The binder covers a patch of the target made of short stretches from several helices and the loops between them. Greasy side chains and aromatic rings sit at its center, and charged groups, mostly positive, are spread around them. The target is a TetR family transcriptional regulator from Micrococcales, and members of this family typically bind DNA through a domain near the start of the chain. The binder is a minibinder of three helices.

Target sequence: MGVARVISEAGVAKATLYAHFSSKEDLVRAYLERQAERSEREIDSLERRGVHGGLLIRAVFDLAAAAAAQDWYAGCCFIAAAAEHLDDSGGISRVLADQRQSLLQRFDRCLDDSDPRSRDRIARQLMALLDGAKIASLEEGASAFDAVIPLVDLLATGTALAAPAEELRL

Starting binder sequence: SNLSDIATILRVTAQMLLDEVKDNIGSEELIEELKNILKMVKKADDEESFEKIAKKLIKVIEKIEEAEQ

Here is the predicted structure of the unmutated complex.
Amino acid sequence: MGVARVISEAGVAKATLYAHFSSKEDLVRAYLERQAERSEREIDSLERRGVHGGLLIRAVFDLAAAAAAQDWYAGCCFIAAAAEHLDDSGGISRVLADQRQSLLQRFDRCLDDSDPRSRDRIARQLMALLDGAKIASLEEGASAFDAVIPLVDLLATGTALAAPAEELRL
Amino acid sequence: SNLSDIATILRVTAQMLLDEVKDNIGSEELIEELKNILKMVKKADDEESFEKIAKKLIKVIEKIEEAEQ
């Protein structure tokens, strides 16, 4: 894939970057689509190399930590786009929803719990930990992930930690 | 703001180009130039700074195109 194609898909012309901007929303949407595809290919590649179940869940967190370790890292593009609330046409919102749903489904498939409600709950807990660690890493760097890893590992074993709320009521 | 929009455009473009160079060219020089551009965008807060960054990015684009012919 060549540079001219990247610039064209992003709506940016070589010679007059400021003069030929496409809609900011179109640029952001195209970028998010590419990043979602790259993320899925990375996870698929791990799976093809034999990383499955809880180990694949952990690998997702390791990939995010590796990204956060780069000194040019400016945060997760999906989280940043969601915070900006810019998409009146729904294009950005759909990419964000699809990416989130894809990752939730991946977590669900990796969990070794026969109860679909438990898998959904745990997958959402894992997603919250991932989101929180990514946000914290903006200030703390990649070491923000160290704090969540023990819980990620525990949840990834498929053990149902969160009983229904009624079991915790007094 | 207009400055926030400019920053987003520059950052996203530089990130897409960095991925392209890493995947298809492998030039360590171009990789480092794009990483430096991303650091500059992260720190910049005025129009003059963003204009300088845009000029650097355009020159990197020209180098990438030469490397790909």

On the target, V3, V6 and I7 form one greasy area, and L17 and Y18 lie in a nearby loop. K24, L27, V28, Y31, R34, Q35 and R38 run along a helix, and D71, W72, Y73 and A74 make up another loop. In the starting design, binder helix 1 did most of the work. Its D5 formed a salt bridge with K24, its D19 and D23 did the same with R38, and its I9, V12 and M16 covered greasy or aromatic side chains. Helix 2 met the W72 loop through K35, L38 and K39, and helix 3 added contacts with V3, I7 and K14.

Every structure and every ranking below is a computer prediction of interface quality, with no laboratory evidence behind it.

## Variant 1: L17R + L38E + E68W

This variant changed one residue in each binder helix. It ranked worse than the starting design, which stayed the best design so far. L17 had rested on target I7, L38 on W72 and E68 on V3. The model could not place the variant reliably, so its new contacts cannot be read. Putting charges where two leucines had met greasy or aromatic surface probably hurt, though the three effects cannot be separated.

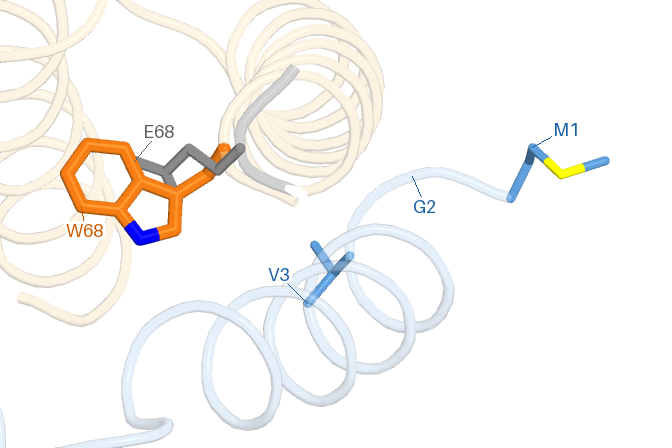
Close-up of E68W near target residues M1, G2 and V3, with the old side chain in gray, the new one in orange and the target in blue. Only one of the repeated predictions is pictured each time, with dashes for its possible hydrogen bonds; the text goes by what most predictions agree on, which may be fewer bonds.

## Variant 2: D5Q + L10N + L38F

Two changes fell in helix 1 and one in helix 2. The variant was a poorer predicted binder, and the starting design was kept. D5 had held a salt bridge with target K24, L10 had touched L17, and L38 had covered W72. Again no trustworthy placement emerged. Glutamine has no charge to offer K24, which may have contributed, but the trio does not show how much each change mattered.

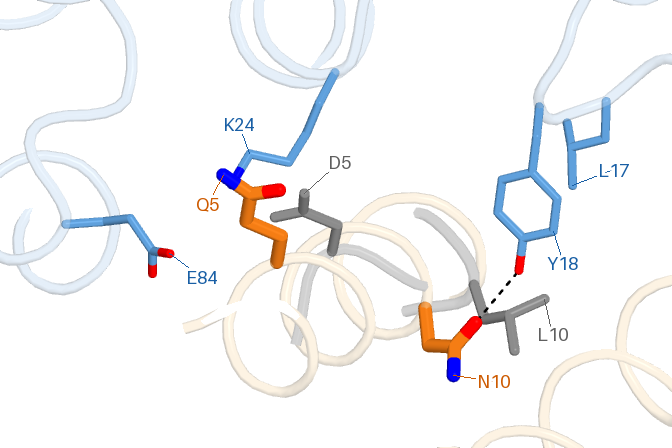
Close-up of D5Q and L10N near target residues L17, Y18, K24 and E84.

## Variant 3: D5R

This single change sat near the start of helix 1. It underperformed the best design so far in silico and was not carried forward. In the starting design, D5 both touched K24 on the target and paired with its charge. Arginine reverses the binder's charge there, so two positive groups would face each other, a likely reason for the drop. The variant had no dependable pose to confirm this, but with nothing else altered, the poorer ranking belongs to D5R alone.

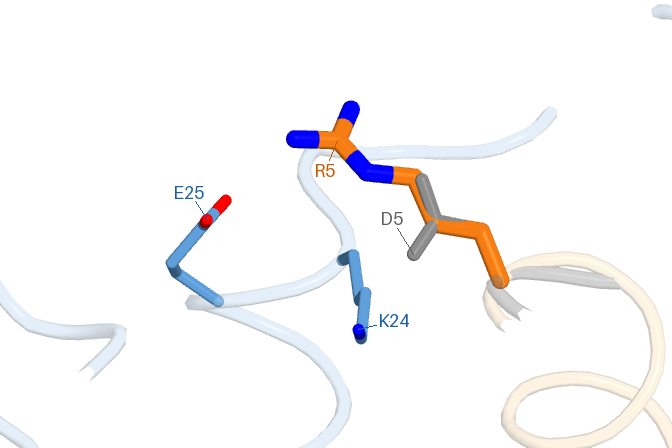
Close-up of D5R, laid onto the earlier design's pose, near target residues K24 and E25.

## Variant 4: D23A + K39E + E68D

Here one charged residue changed in each helix. The modelled interaction got weaker, and the starting design remained the best so far. D23 had formed a salt bridge with target R38, K39 had paired with D71 while lying along W72, and E68 had touched V3. The variant's own contacts could not be modelled with confidence. K39E would set a negative charge against the negative D71, a plausible cost, although D23A and E68D may have contributed too.

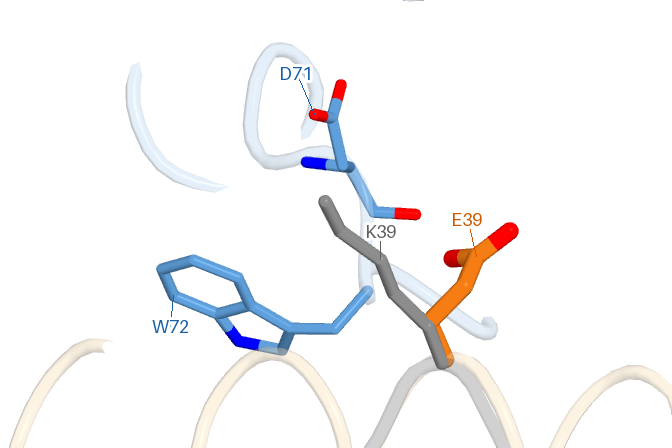
Close-up of K39E near target residues D71 and W72.

## Variant 5: L18Y

This single change lay in the second half of helix 1. The variant was a better predicted binder and became the best design so far. L18 had rested on target W72, and Y18 of the binder did the same, while the binder as a whole settled into a shifted pose. An aromatic ring is a natural partner for tryptophan, which may explain the gain, though the shift could also have played a part.

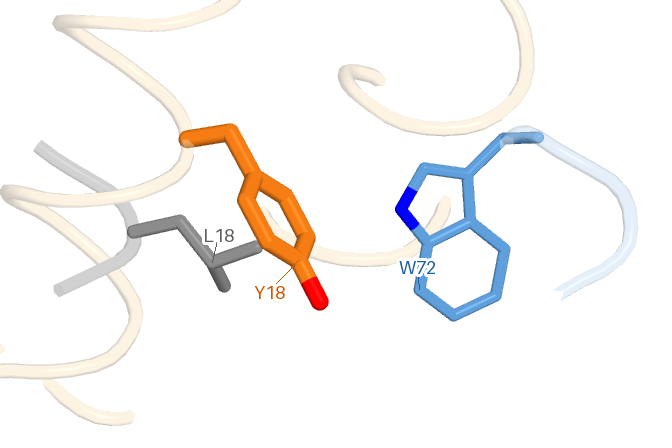
Close-up of L18Y near target residue W72.

## Variant 6: I6M + L10S + I58E

Two changes were made in helix 1 and one in helix 3. Together they outperformed the best design so far in silico and were carried forward. In the previous pose, I6 and L10 had both lain against target V3, and I58 against V6. The pose then moved again: M6 rested on the target's Y18, S10 hydrogen-bonded to that same tyrosine, and E58 reached K14 and A15. Binder M16 now met V6, E20 met V3, and the backbone of F50 hydrogen-bonded to Y18. A negative side chain beside K14 is a sensible match, but the credit belongs to the set.

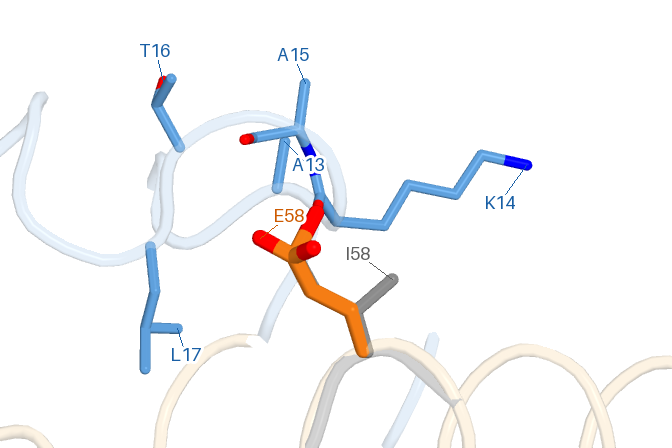
Close-up of I58E near target residues A13, K14, A15, T16 and L17, with the old binder laid onto the new pose.

## Variant 7: E20Q + L38G + K39R

One change fell in helix 1 and two in helix 2. The variant ranked worse, so the previous design was retained. E20 had touched target V3 and formed a salt bridge with R34. Q20 instead touched G2 and A4 and hydrogen-bonded to the backbone of V3 and A4. R39 kept the salt bridge with D71 but lost K39's contact with W72, and G38 hardly met W72 at all. L17 and I61 gained contact with A4, while M16 lost V6. Glycine has no side chain to cover a tryptophan, which probably contributed.

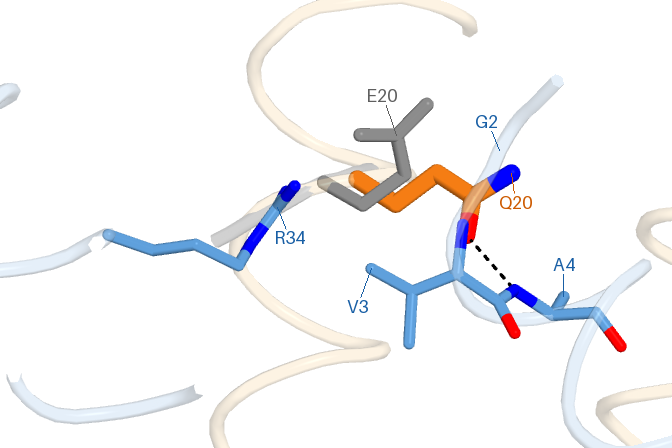
Close-up of E20Q near target residues G2, V3, A4 and R34.

## Variant 8: V12I + T13I + Q15M

All three changes sat close together in helix 1. The modelled interaction got stronger, and this variant became the best design so far. I12 kept V12's contacts with target L27 and Y31 and added V28. T13 had made only slight contact, whereas I13 lay firmly against I7 and L17. M15 held on to Y31 and also reached W72. Some contacts were lost: M16 left V6, and E20 let go of both V3 and R34. Larger, greasier side chains suit this mostly nonpolar strip, a likely reason for the net gain.

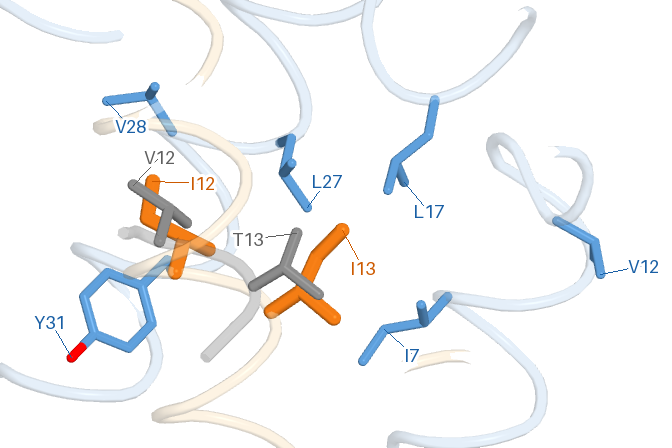
Close-up of V12I and T13I near target residues I7, V12, L17, L27, V28 and Y31.

## Variant 9: D19Q + V60L + I64V

This variant changed one residue in helix 1 and two in helix 3. It was a better predicted binder and was carried forward as the best design so far. D19 had formed a salt bridge with target R38; Q19 gave that up but still touched R38 and hydrogen-bonded to Q35. Position 60 had no steady contact before or after, and position 64 made only marginal ones. M16 met V6 again, and E20 recovered V3 and its salt bridge with R34, while K42 lost contact with W72 and Y73. The return of E20's charge pairing may have helped, but the contacts do not single out one change.

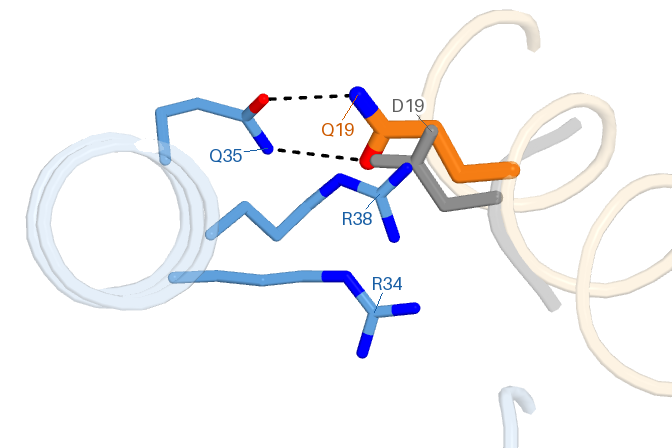
Close-up of D19Q near target residues R34, Q35 and R38.

## Variant 10: Q19S + E65F + E68M

One change was in helix 1 and two were near the end of helix 3. The variant was a far poorer predicted binder, and the previous design stayed in place. Q19 had hydrogen-bonded to target Q35 and touched R38; S19 kept only R38. F65 lost E65's contact with A4, M68 lost the slight contacts E68 had made with G2 and V3, and E20 no longer paired with R34. Serine's shorter side chain may explain the loss of Q35, but no single change can be blamed for the result.

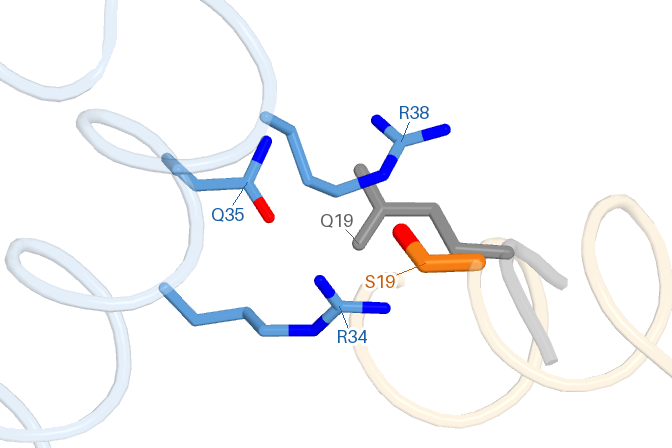
Close-up of Q19S near target residues R34, Q35 and R38.

## Variant 11: D5N + I9L + D23Y

All three changes fell in helix 1. In silico, the variant underperformed by a wide margin and was not carried forward. N5 still touched target K24 and hydrogen-bonded to it, but the salt bridge was gone. L9 kept Y18 and K24 but lost L27. Y23 lay against R38 without D23's charge pairing. M16 also lost V6 and R34, though I13 gained L27 and V64 gained A4. Removing two negative charges that faced positive residues is a likely part of the large drop.

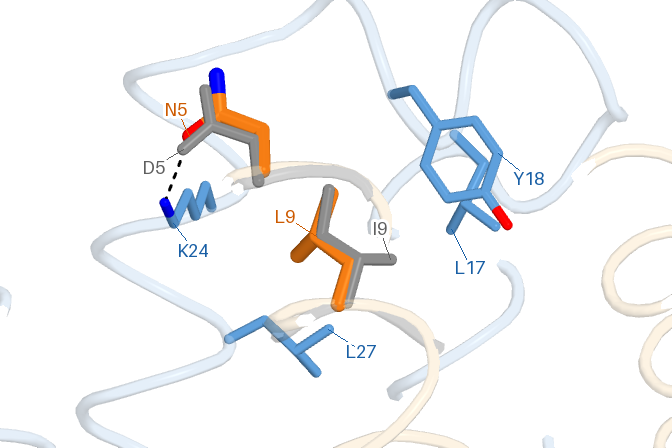
Close-up of D5N and I9L near target residues L17, Y18, K24 and L27.

## Variant 12: D5Q + K35V + K39W

One change was in helix 1 and two were in helix 2. The modelled interaction became much weaker, leaving the best design so far as it was. Q5 made only glancing contact with target K24. V35 still covered W72, and W39 still touched D71 and W72, but the salt bridge from K39 to D71 had vanished. T8 lost K24, while M16 and E20 lost R34. The new greasy side chains kept their contact with W72, so the missing charge pairs are the likelier cost.

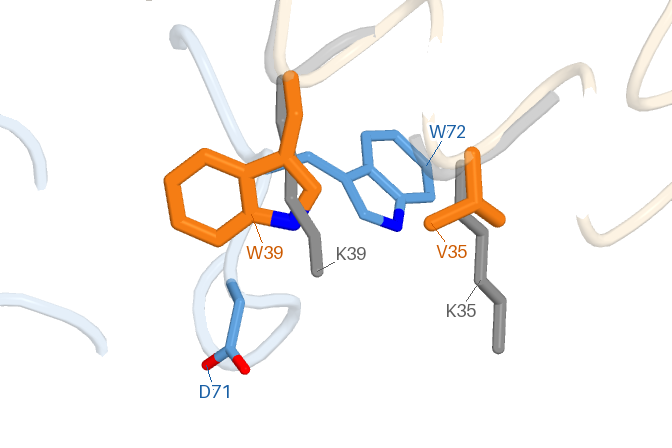
Close-up of K35V and K39W near target residues D71 and W72.

## Variant 13: M6I + M16R + F50I

Two changes were in helix 1 and one at the start of helix 3. The variant ranked far worse, and the best design so far did not change. M6 had rested on target Y18, but I6 found no steady partner. R16 kept Y31, lost V6 and came close to R34, which carries the same charge. I50 lost both F50's contact with Y18 and its backbone hydrogen bond. The pose shifted, and I9 lost Y18 as well. Repulsion between R16 and R34 may have contributed, alongside the losses around Y18.

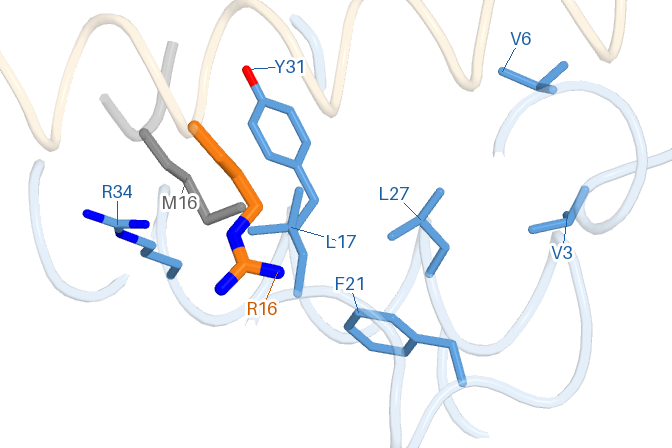
Close-up of M16R near target residues V3, V6, L17, F21, L27, Y31 and R34.

## Variant 14: D5K + R11Y + D23Q

Three helix 1 residues changed. This was a much poorer predicted binder, and the previous design was kept. K5 left target K24 and touched F21 and L86 instead, while its backbone hydrogen-bonded to E84. Y11 kept R11's contact with A74 and added hydrogen bonds to the backbone of A74 and G75. Q23 replaced a salt bridge to R38 with a hydrogen bond. I9 and I12 both lost L27. Lysine facing lysine is unfavorable, which fits K5 moving away, but the other two changes may also have counted.

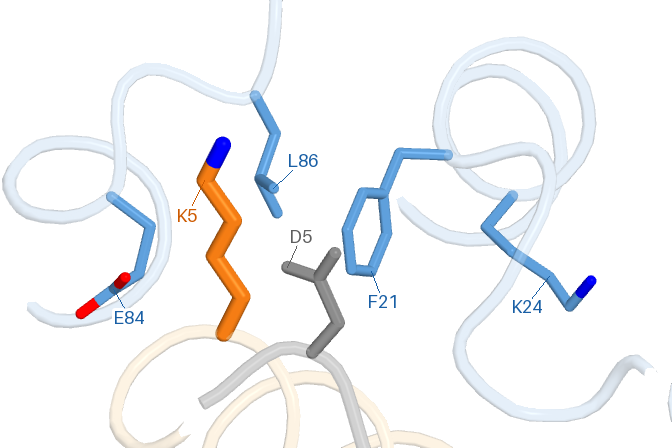
Close-up of D5K near target residues F21, K24, E84 and L86.

## Variant 15: I12T + L17A + E58M

Two changes were in helix 1 and one in helix 3. The variant underperformed heavily in silico, so the best design so far stood. T12 kept target L27 and Y31 but lost V28. A17 kept V3 but lost I7. M58 made firmer contact with K14 and L17 than E58 had, and I13 gained L27. Smaller or more polar side chains cover greasy surface less well, a probable reason for the drop despite the gains elsewhere.

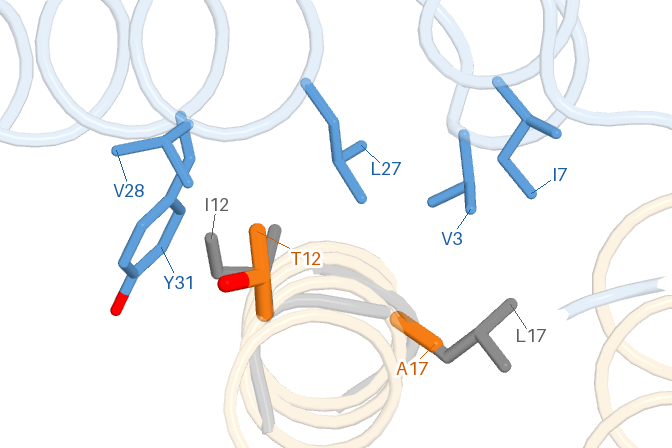
Close-up of I12T and L17A near target residues V3, I7, L27, V28 and Y31.

## Variant 16: M16I + L38A + E68D

This variant changed one residue in each helix. It ranked far worse and was not adopted. I16 kept M16's contacts with target V6, Y31 and R34 and even added V3, and A38 still touched W72. D68 lost the slight contacts with G2 and V3. Elsewhere, K35 lost W72, R11 lost A74 and K39 lost its salt bridge with D71. That lost charge pair may have mattered, but the contacts at the changed positions do not explain so large a fall.

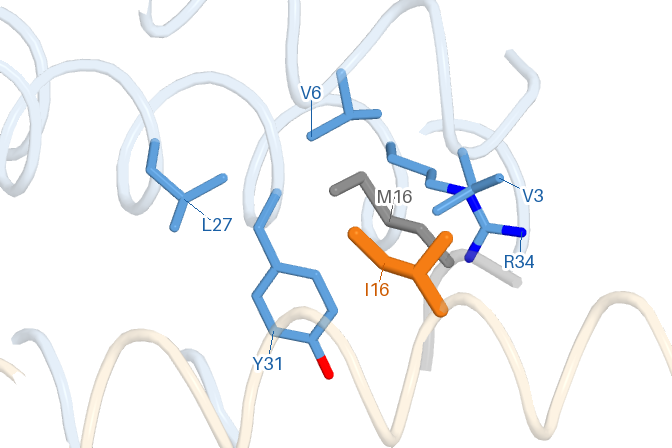
Close-up of M16I near target residues V3, V6, L27, Y31 and R34.

## The best design overall

The best design overall was the one reached with D19Q + V60L + I64V, which also carried L18Y, I6M + L10S + I58E and V12I + T13I + Q15M. It was a far better predicted binder than the starting design, with a confidently modelled interface.

Final binder sequence: SNLSDMATISRIIAMMLYQEVKDNIGSEELIEELKNILKMVKKADDEESFEKIAKKLEKLIEKVEEAEQ

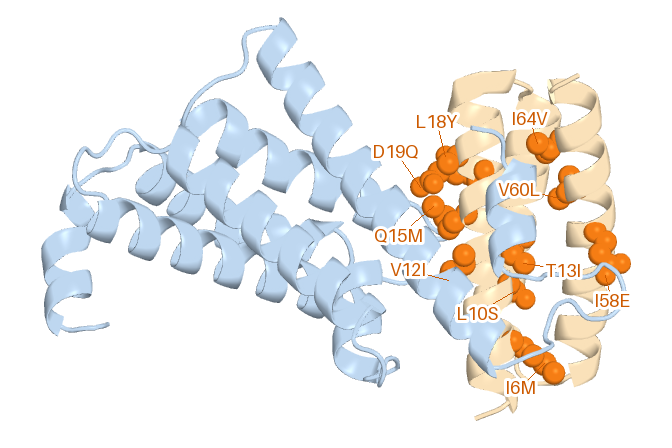
The whole final complex, with the target in pale blue, the binder in pale orange and the side chains that differ from the start shown as orange spheres.

## What this target wants from a binder

The predictions favor a first helix that is greasy in the middle and negatively charged toward its ends. Position 5 should be acidic to pair with K24: arginine alone lowered the ranking, and variants with lysine, asparagine or glutamine there also fell. D23, opposite R38, looks similar, though it was only ever changed in company. Position 19 need not be charged, since glutamine was part of an improvement.

Between those ends, isoleucines at 12 and 13 and methionines at 6, 15 and 16 suit the surface around I7, L17, Y18, L27 and Y31. Leucine is the safer choice at 17, as variants with arginine or alanine there did worse. Position 10 is less clear: serine came with a gain and asparagine with a loss, each alongside other changes.

W72 favors a broad partner, and tyrosine at 18 is the best-supported choice because it was tested alone. In helix 2, L38 and K39 are best left as they are, the lysine for its pairing with D71, although every test there was a combined one. In helix 3, glutamate at 58 suits K14, and F50 is worth keeping beside Y18.

What to avoid is positive charge facing K24 or R34, negative charge facing D71, and shrinking the side chains that cover greasy surface. Contacts alone are an incomplete guide, because some variants kept or gained them and still ranked far worse.